# Worked problems in binding a Crp/Fnr-family regulator

The target is a Crp/Fnr family transcriptional regulator from Thiohalocapsa, and the sequence shown may be only one domain of it. Proteins of this family switch genes on or off by binding DNA.

Target sequence: MSIDAAISQCPVFQGVPLTRARALLAGGQQRTIATGEILIDEGLPNEHLHLVLSGRLRVMLPINESRFRTVHLADLEMGALTGEYSAFDQRPASARVSAVETTVLLSQRAHAFTAALDQDPETAKHVYRNLLELLIERLRATDAEAEVIIPV

The binder is a minibinder of 65 residues.

Starting design: DYDEFDELAELLREFVRRSDGDADDFARFFRSLLRFFLRAAYSGRNPRPYIRRLISILKKFLRRQ

Predicted complex (target, then binder):
């Protein structure tokens, strides 16, 4: 699976020319992770973003002292970007991301991504708009889940 | 039927359209909003109060332009 194909399907890069999106990911490293491998874990530092080139990741909240069952948040396939928190805040990861099948990623350092955005304001406007729209949809899903799952 | 999420999305699109002159200030402002959004999305709480606050902030900002 090509990096260009994954970029073309990535909602974060909607409206961004391919050459510009490649520049944001320049210096990134291709990685393969196995079923069950944890890519990002809740409460731990994360300094990378990951574009899924093939396979499937699962975003979830694991069992801990105050949570007695896992909470599934999303599955991510080719063209999905994860780890975006690392680009924009300095807090520990809010969820676990792990592979549910063999998954190939392009992994980019969060600081390299934001530095590239700072050097290209035209591209940055599209990327920030796309990220905000994706976050609004995540918030809408969270609101719907709270109304159904947690009646008060 | 439009709701608060649709209103927020439209205000954000308007902000993006109007903010084409000063790239550094635009990026800094967006990063501040993204950070707030990220905290709200994964708080495990009802996001509606956060959405209402963001709408208020964006309306005030857009009025000054």

No experiment stands behind these pages: structures and outcomes alike are computed.

In the starting model, binder helices 1 and 2 do most of the work, lying against target helices that run from about Pro121 to Arg140. The middle is greasy: binder Phe5, Leu8, Leu12, Phe30, Leu34, Phe37 and Leu38 cover target residues such as Leu132, Leu135, Ile136 and Leu139. Charge pairs surround it. Binder Asp3 and Asp6 face the target's Arg140, Arg13 faces Glu133, Arg31 faces Asp118, and Arg48, in helix 3, faces Asp143.

Each problem changes the current template, which is the best design so far. A substitution is carried forward only when its variant replaces the template.

## 1. Positions 5 and 12

What does F5Y/L12I do to the starting design? Both residues are in helix 1. Phe5 lies against the target's Ile136, Leu139, Arg140 and Asp143, and Leu12 against Leu132 and Ile136.

Prediction: the variant is expected to bind about as tightly as the template, which stays as it was. Tyr5 keeps every contact of Phe5 and adds a hydrogen bond to Asp143, while Ile12 keeps Leu132 but loses Ile136. The gain and the loss may offset each other.

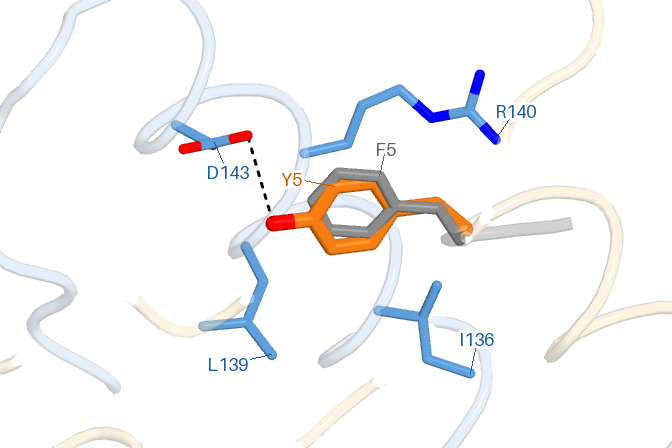
Close-up of F5Y, with the old side chain gray, the new one orange and the target's Ile136, Leu139, Arg140 and Asp143 blue. These views use one predicted model apiece and draw its polar contacts as dashes; a bond that most other predictions lack is treated as absent in the text.

## 2. Positions 30 and 39

What follows from F30R/R39Q in helix 2? Phe30 covers the target's Tyr128 and Leu132. Arg39 sits near Arg91, a like charge.

Prediction: this is expected to be a far weaker binder, so neither substitution is kept. The model no longer places the binder reliably, and no new contacts can be read. A charged arginine probably suits the greasy ground beside Leu132 poorly, though R39Q came along and its share is unknown.

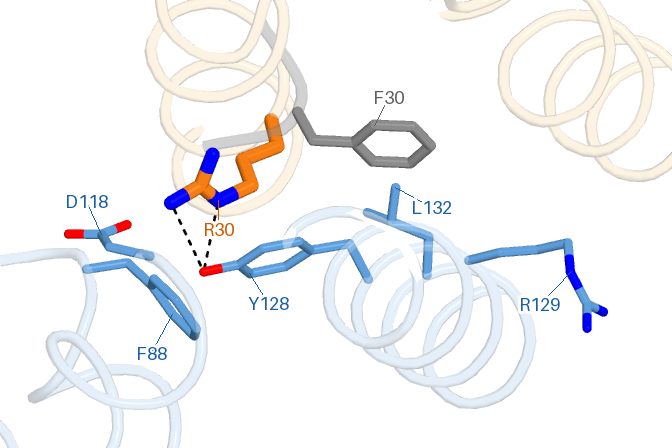
Close-up of F30R, with the target's Phe88, Asp118, Tyr128, Arg129 and Leu132.

## 3. Positions 26 and 42

What happens with F26Q/Y42F, also in helix 2? Phe26 rests on the target's Lys125, and Tyr42 on Ser94.

Prediction: the variant is predicted to bind more tightly and becomes the template, carrying both substitutions forward. Gln26 still covers Lys125 and now hydrogen-bonds to it; Phe42 keeps Ser94 and adds Arg91. A polar side chain plausibly suits the charged lysine better than a phenyl ring, but the pair was tested together, so the credit can't be divided.

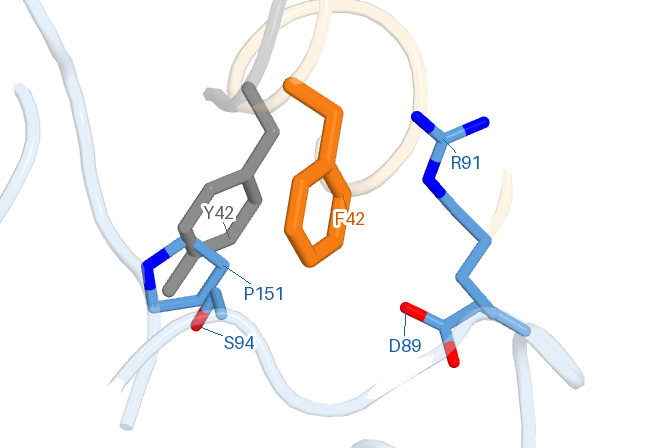
Close-up of Y42F, the old binder laid onto the new pose, with the target's Asp89, Arg91, Ser94 and Pro151.

## 4. Positions 24 and 41

Can larger greasy side chains in helix 2 help, as in D24W/A41I? Asp24 touches the target's Pro121, and Ala41 only grazes Leu139 and Pro151.

Prediction: the modelled interaction is neither clearly stronger nor clearly weaker, and the template stands. Trp24 reaches Asp118 as well as Pro121, and Ile41 reaches Leu135, Leu139 and Ile149. The added contacts don't explain why nothing is gained.

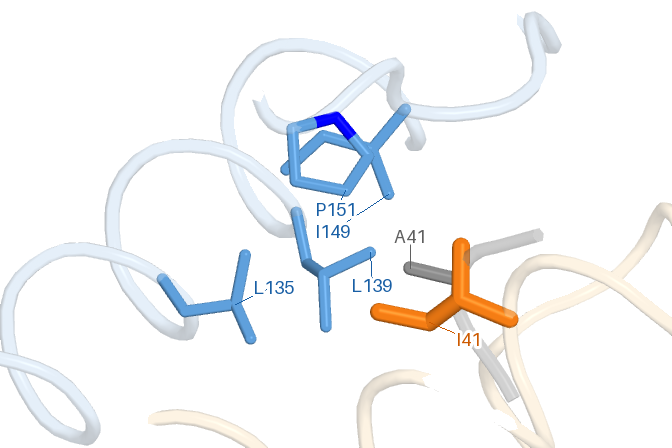
Close-up of A41I, with the target's Leu135, Leu139, Ile149 and Pro151.

## 5. Positions 5 and 38

What does F5V/L38K do? Phe5 now covers the target's Ile136, Leu139 and Arg140. Leu38, in helix 2, lies against Tyr85, Asp89 and Leu135.

Prediction: this variant is expected to be a weaker binder, and the template is unchanged. The whole pose shifts. Val5 keeps only Arg140; Lys38 gains a salt bridge with Asp89 but gives up Leu135. Lost greasy cover probably outweighs the new charge pair, with the two substitutions' shares unresolved.

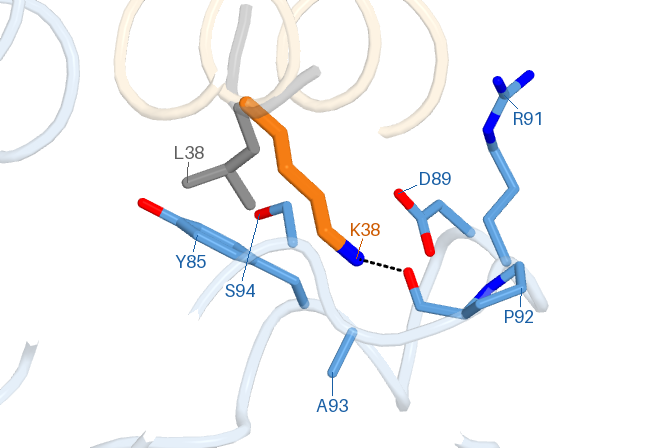
Close-up of L38K, the old binder laid onto the new pose, with the target's Tyr85, Asp89, Arg91, Pro92, Ala93 and Ser94.

## 6. Position 37

What does a single added hydroxyl do in F37Y? Phe37, in helix 2, sits against the target's Leu132.

Prediction: the modelled interaction gets weaker, and Phe37 stays. Tyr37 still meets Leu132, so the contacts themselves don't account for the loss. One likely reason is that a polar hydroxyl is unwelcome in such greasy surroundings.

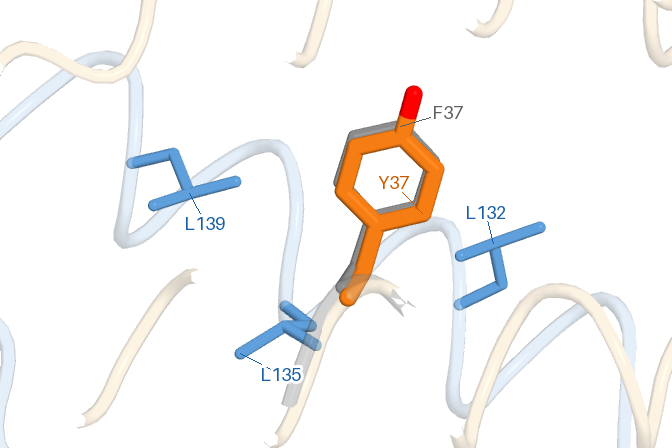
Close-up of F37Y, with the target's Leu132, Leu135 and Leu139.

## 7. Position 2

Does Y2P matter? Tyr2 is in the loop ahead of helix 1 and has no lasting contact with the target.

Prediction: binding is expected to stay about the same, and the substitution is not carried forward. Pro2 doesn't settle on the target either, which fits a position outside the interface.

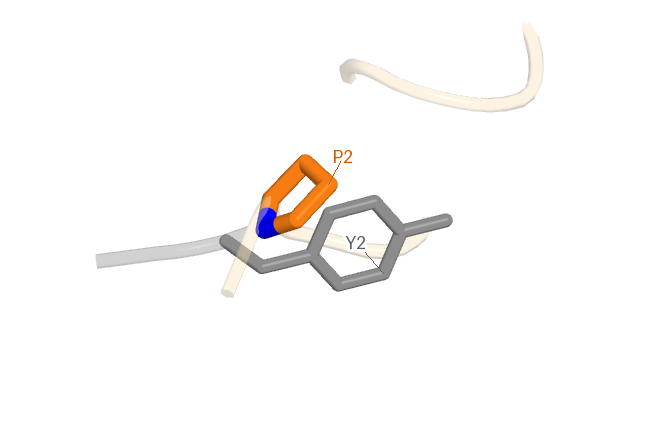
Close-up of Y2P, where no target residue is close enough to be drawn.

## 8. Positions 3 and 23

How does D3Y/A23G fare? Asp3, in the first loop, forms a salt bridge with the target's Arg140. Ala23, in helix 2, lies against Pro121 and Glu122.

Prediction: the variant is predicted to bind more weakly, leaving the template in place. Tyr3 finds no stable partner, and Gly23 merely skims Pro121, Glu122 and Lys125. Losing the negative charge opposite Arg140 is a plausible cause, but A23G may contribute too.

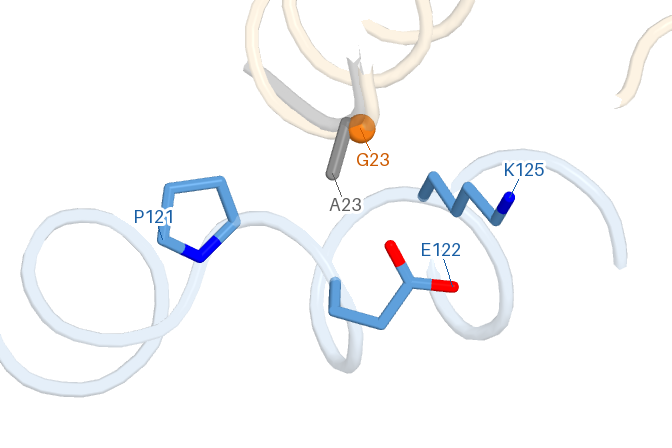
Close-up of A23G, with the target's Pro121, Glu122 and Lys125.

## 9. Positions 23 and 38

What about A23P/L38W? Ala23 touches the target's Pro121 and Glu122, and Leu38 touches Tyr85, Asp89 and Leu135.

Prediction: no clear change in binding is expected, so the template remains. Pro23 keeps Pro121 alone. Trp38 spreads over Glu84, Tyr85, Phe88 and Leu135, while contacts elsewhere are lost, including Phe5 with Ile136. The larger ring's gains may simply be paid for by those losses.

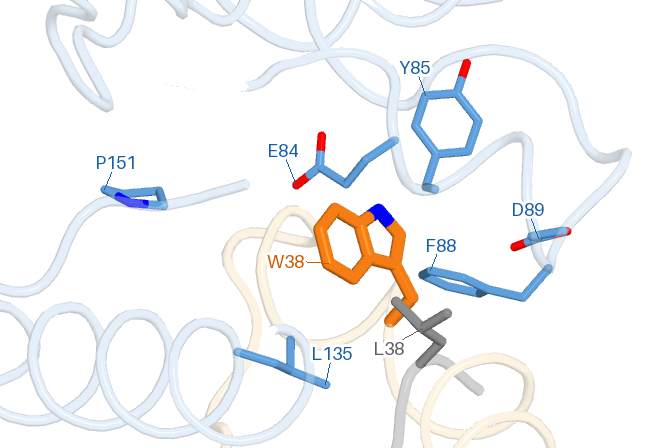
Close-up of L38W, with the target's Glu84, Tyr85, Phe88, Asp89, Leu135 and Pro151.

## 10. Positions 27 and 42

What does A27D/F42Y do in helix 2? Ala27 nestles against the target's Ala124, Lys125 and Tyr128, and Phe42 against Arg91 and Ser94.

Prediction: this is expected to be a much weaker binder, and neither substitution is kept. Asp27 hydrogen-bonds to Tyr128 but lies near Asp118, and Tyr42 keeps Ser94 while losing Arg91. Repulsion between the two aspartates is a likely contributor, though F42Y can't be cleared of blame.

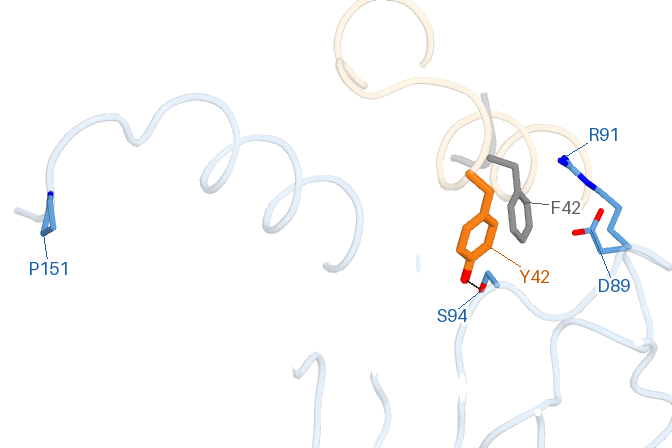
Close-up of F42Y, with the target's Asp89, Arg91, Ser94 and Pro151.

## 11. Position 30

What does F30L do by itself? Phe30 currently lies against the target's Tyr128 and Arg129.

Prediction: the variant is predicted to bind far more tightly and becomes the template, with F30L carried forward. Leu30 touches Lys125, Tyr128 and Leu132, giving up Arg129. The smaller, flexible leucine probably fits this greasy spot better than the bulky ring.

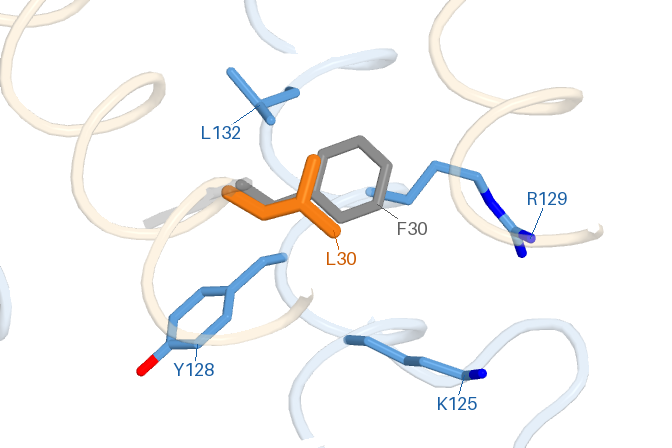
Close-up of F30L, with the target's Lys125, Tyr128, Arg129 and Leu132.

## 12. Positions 13 and 30

What happens with R13S/L30F? Arg13, in helix 1, holds the target's Glu133 through a salt bridge. Leu30 covers Lys125, Tyr128 and Leu132.

Prediction: the modelled interaction gets weaker, and the template keeps Arg13 and Leu30. Ser13 just brushes Arg129, so the salt bridge is gone, and Phe30 meets Tyr128, Arg129 and Leu132. The return to phenylalanine would be expected to hurt, given the previous problem; how much R13S adds is unclear.

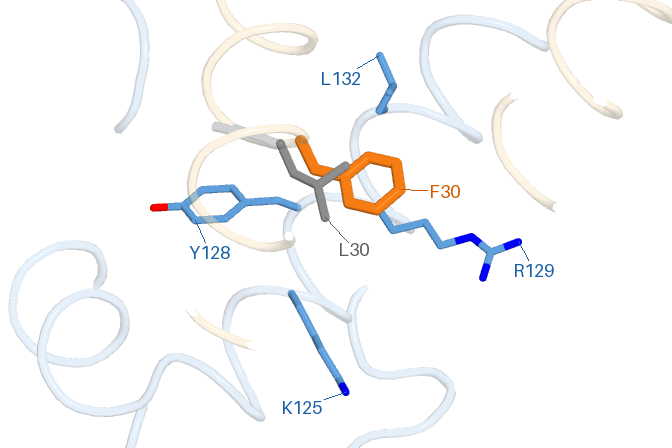
Close-up of L30F, with the target's Lys125, Tyr128, Arg129 and Leu132.

## 13. Position 12

Does trimming helix 1 with L12V matter? Leu12 rests on the target's Leu132.

Prediction: the variant is expected to bind about as well as the template, which is retained. Val12 still covers Leu132 and also meets Arg129. Another small greasy side chain seems to do much the same job here.

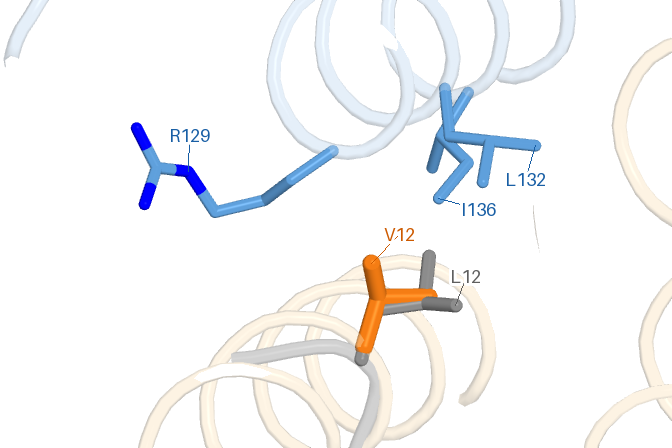
Close-up of L12V, with the target's Arg129, Leu132 and Ile136.

## 14. Positions 8 and 37

What does L8A/F37L do? Leu8, in helix 1, lies on the target's Ile136. Phe37, in helix 2, covers Leu132, Leu135 and Leu139.

Prediction: the variant is expected to be a stronger binder, so both substitutions join the template. Ala8 hardly reaches Ile136, whereas Leu37 keeps all of Phe37's contacts. The contacts don't explain the gain, and the pair leaves open which substitution brings it.

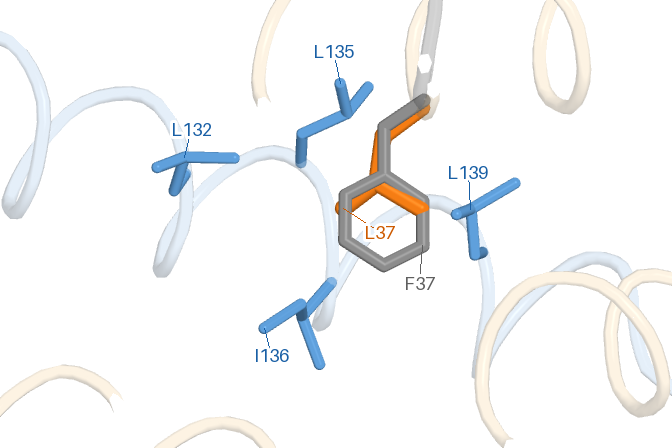
Close-up of F37L, with the target's Leu132, Leu135, Ile136 and Leu139.

## 15. Positions 5 and 32

Does F5Y/S32H change the picture? Phe5 covers the target's Ile136, Leu139, Arg140 and Asp143. Ser32, in helix 2, has no lasting target contact.

Prediction: hardly any difference in binding is expected, and the template stays put. Tyr5 repeats the contacts of Phe5 and adds a hydrogen bond to Asp143, and His32 still finds no partner. The extra hydrogen bond seems to be worth little overall.

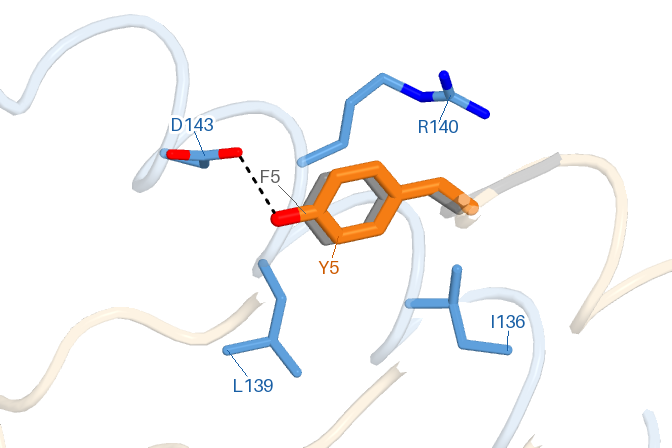
Close-up of F5Y, with the target's Ile136, Leu139, Arg140 and Asp143.

## 16. Positions 8 and 37

What follows from A8H/L37G? Ala8 just grazes the target's Ile136, while Leu37 covers Leu132, Leu135 and Leu139.

Prediction: the variant is predicted to bind far more weakly, and the template is kept. His8 gains a firmer contact with Ile136, but Gly37 only skims Leu135. Glycine has no side chain to cover the leucines, a probable cause of much of the loss, although A8H is not ruled out.

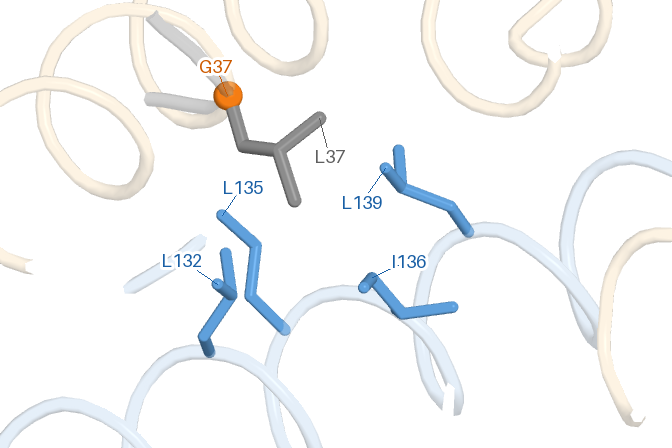
Close-up of L37G, with the target's Leu132, Leu135, Ile136 and Leu139.

## 17. Position 24

What does D24L do at the start of helix 2? Asp24 touches the target's Pro121.

Prediction: the modelled interaction is about as strong as before, and Asp24 remains. Leu24 touches the same proline, which is consistent with so small an effect.

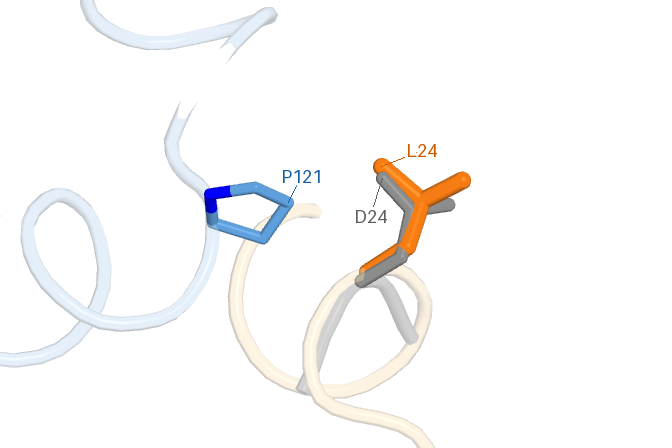
Close-up of D24L, with the target's Pro121.

## 18. Positions 5 and 54

How does F5Q/L54W fare? Phe5 lies against the target's Ile136, Leu139, Arg140 and Asp143, and Leu54, in helix 3, against Ile136.

Prediction: this is expected to be a far weaker binder, and the template is unaltered. Gln5 retains only Ile136 and Arg140, and Trp54 has no stable contact. Helix 3 also loses Asp143 at Pro47 and Arg48. Replacing a greasy ring with a polar side chain probably hurts, but L54W may matter as much.

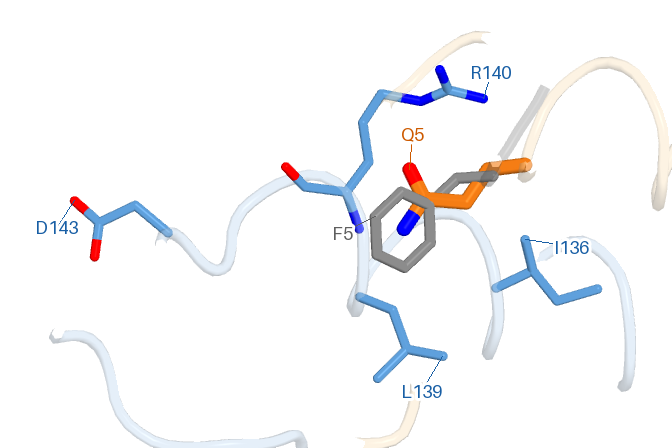
Close-up of F5Q, with the target's Ile136, Leu139, Arg140 and Asp143.

## 19. Positions 34 and 41

What does L34I/A41V do in helix 2? Leu34 covers the target's Tyr85, Phe88, Leu131 and Leu132, and Ala41 grazes Leu135 and Leu139.

Prediction: binding is expected to be much the same, so the template holds. Ile34 trades Tyr85 for Tyr128, and Val41 rests on Leu139, while Leu37 loses that residue. Swapping greasy side chains of similar size appears to be nearly neutral.

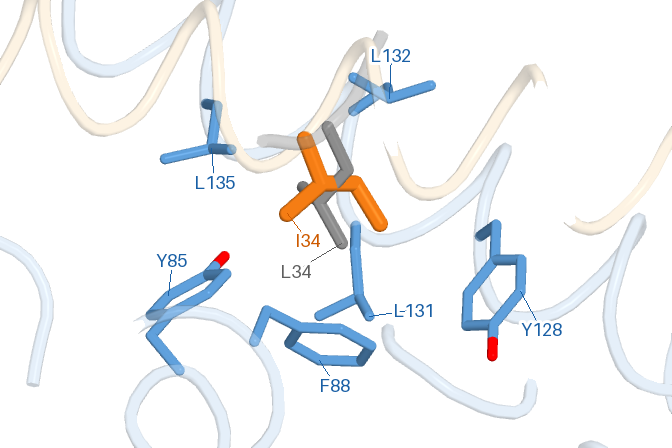
Close-up of L34I, with the target's Tyr85, Phe88, Tyr128, Leu131, Leu132 and Leu135.

## The best design and what this target wants

The best design is the template from problem 14. It carries L8A, F26Q, F30L, F37L and Y42F, and is predicted to bind far more tightly than the starting design.

Final design: DYDEFDEAAELLREFVRRSDGDADDQARFLRSLLRFLLRAAFSGRNPRPYIRRLISILKKFLRRQ

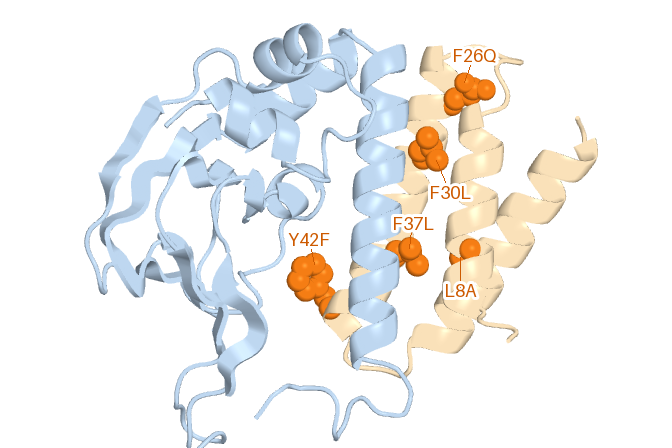
The whole final complex, with the target pale blue, the binder pale orange and the side chains that differ from the start shown as orange spheres.

The predictions favor a greasy core on binder helix 2, facing the target's Leu132, Leu135 and Leu139. Position 30 gives the clearest lesson: leucine is strongly preferred to phenylalanine, and the variant with arginine does very badly. Position 37 also wants a greasy side chain. Tyrosine alone weakens it, leucine appears in a better pair, and glycine in a much worse one. Position 34 seems to accept leucine or isoleucine, and position 12, in helix 1, accepts leucine or valine.

Position 5 seems to want an aromatic ring over Ile136 and Leu139. Tyrosine is tolerated in both its pairs, while the variants with valine or glutamine are weaker, though each had a partner that could share the blame.

At the rim, the predictions favor matching charge and polarity: an acid at position 3 for the target's Arg140, arginine at 13 for Glu133, and glutamine at 26 for Lys125. All of these rest on paired substitutions. The pairs of Arg31 with Asp118 and Arg48 with Asp143 persist in the final model but were never tested directly.

What to avoid, then, is polar or missing side chains over the leucines, and probably a new acid at position 27, near Asp118. Positions 2 and 24 offer little: the changes tried there leave predicted binding about where it was.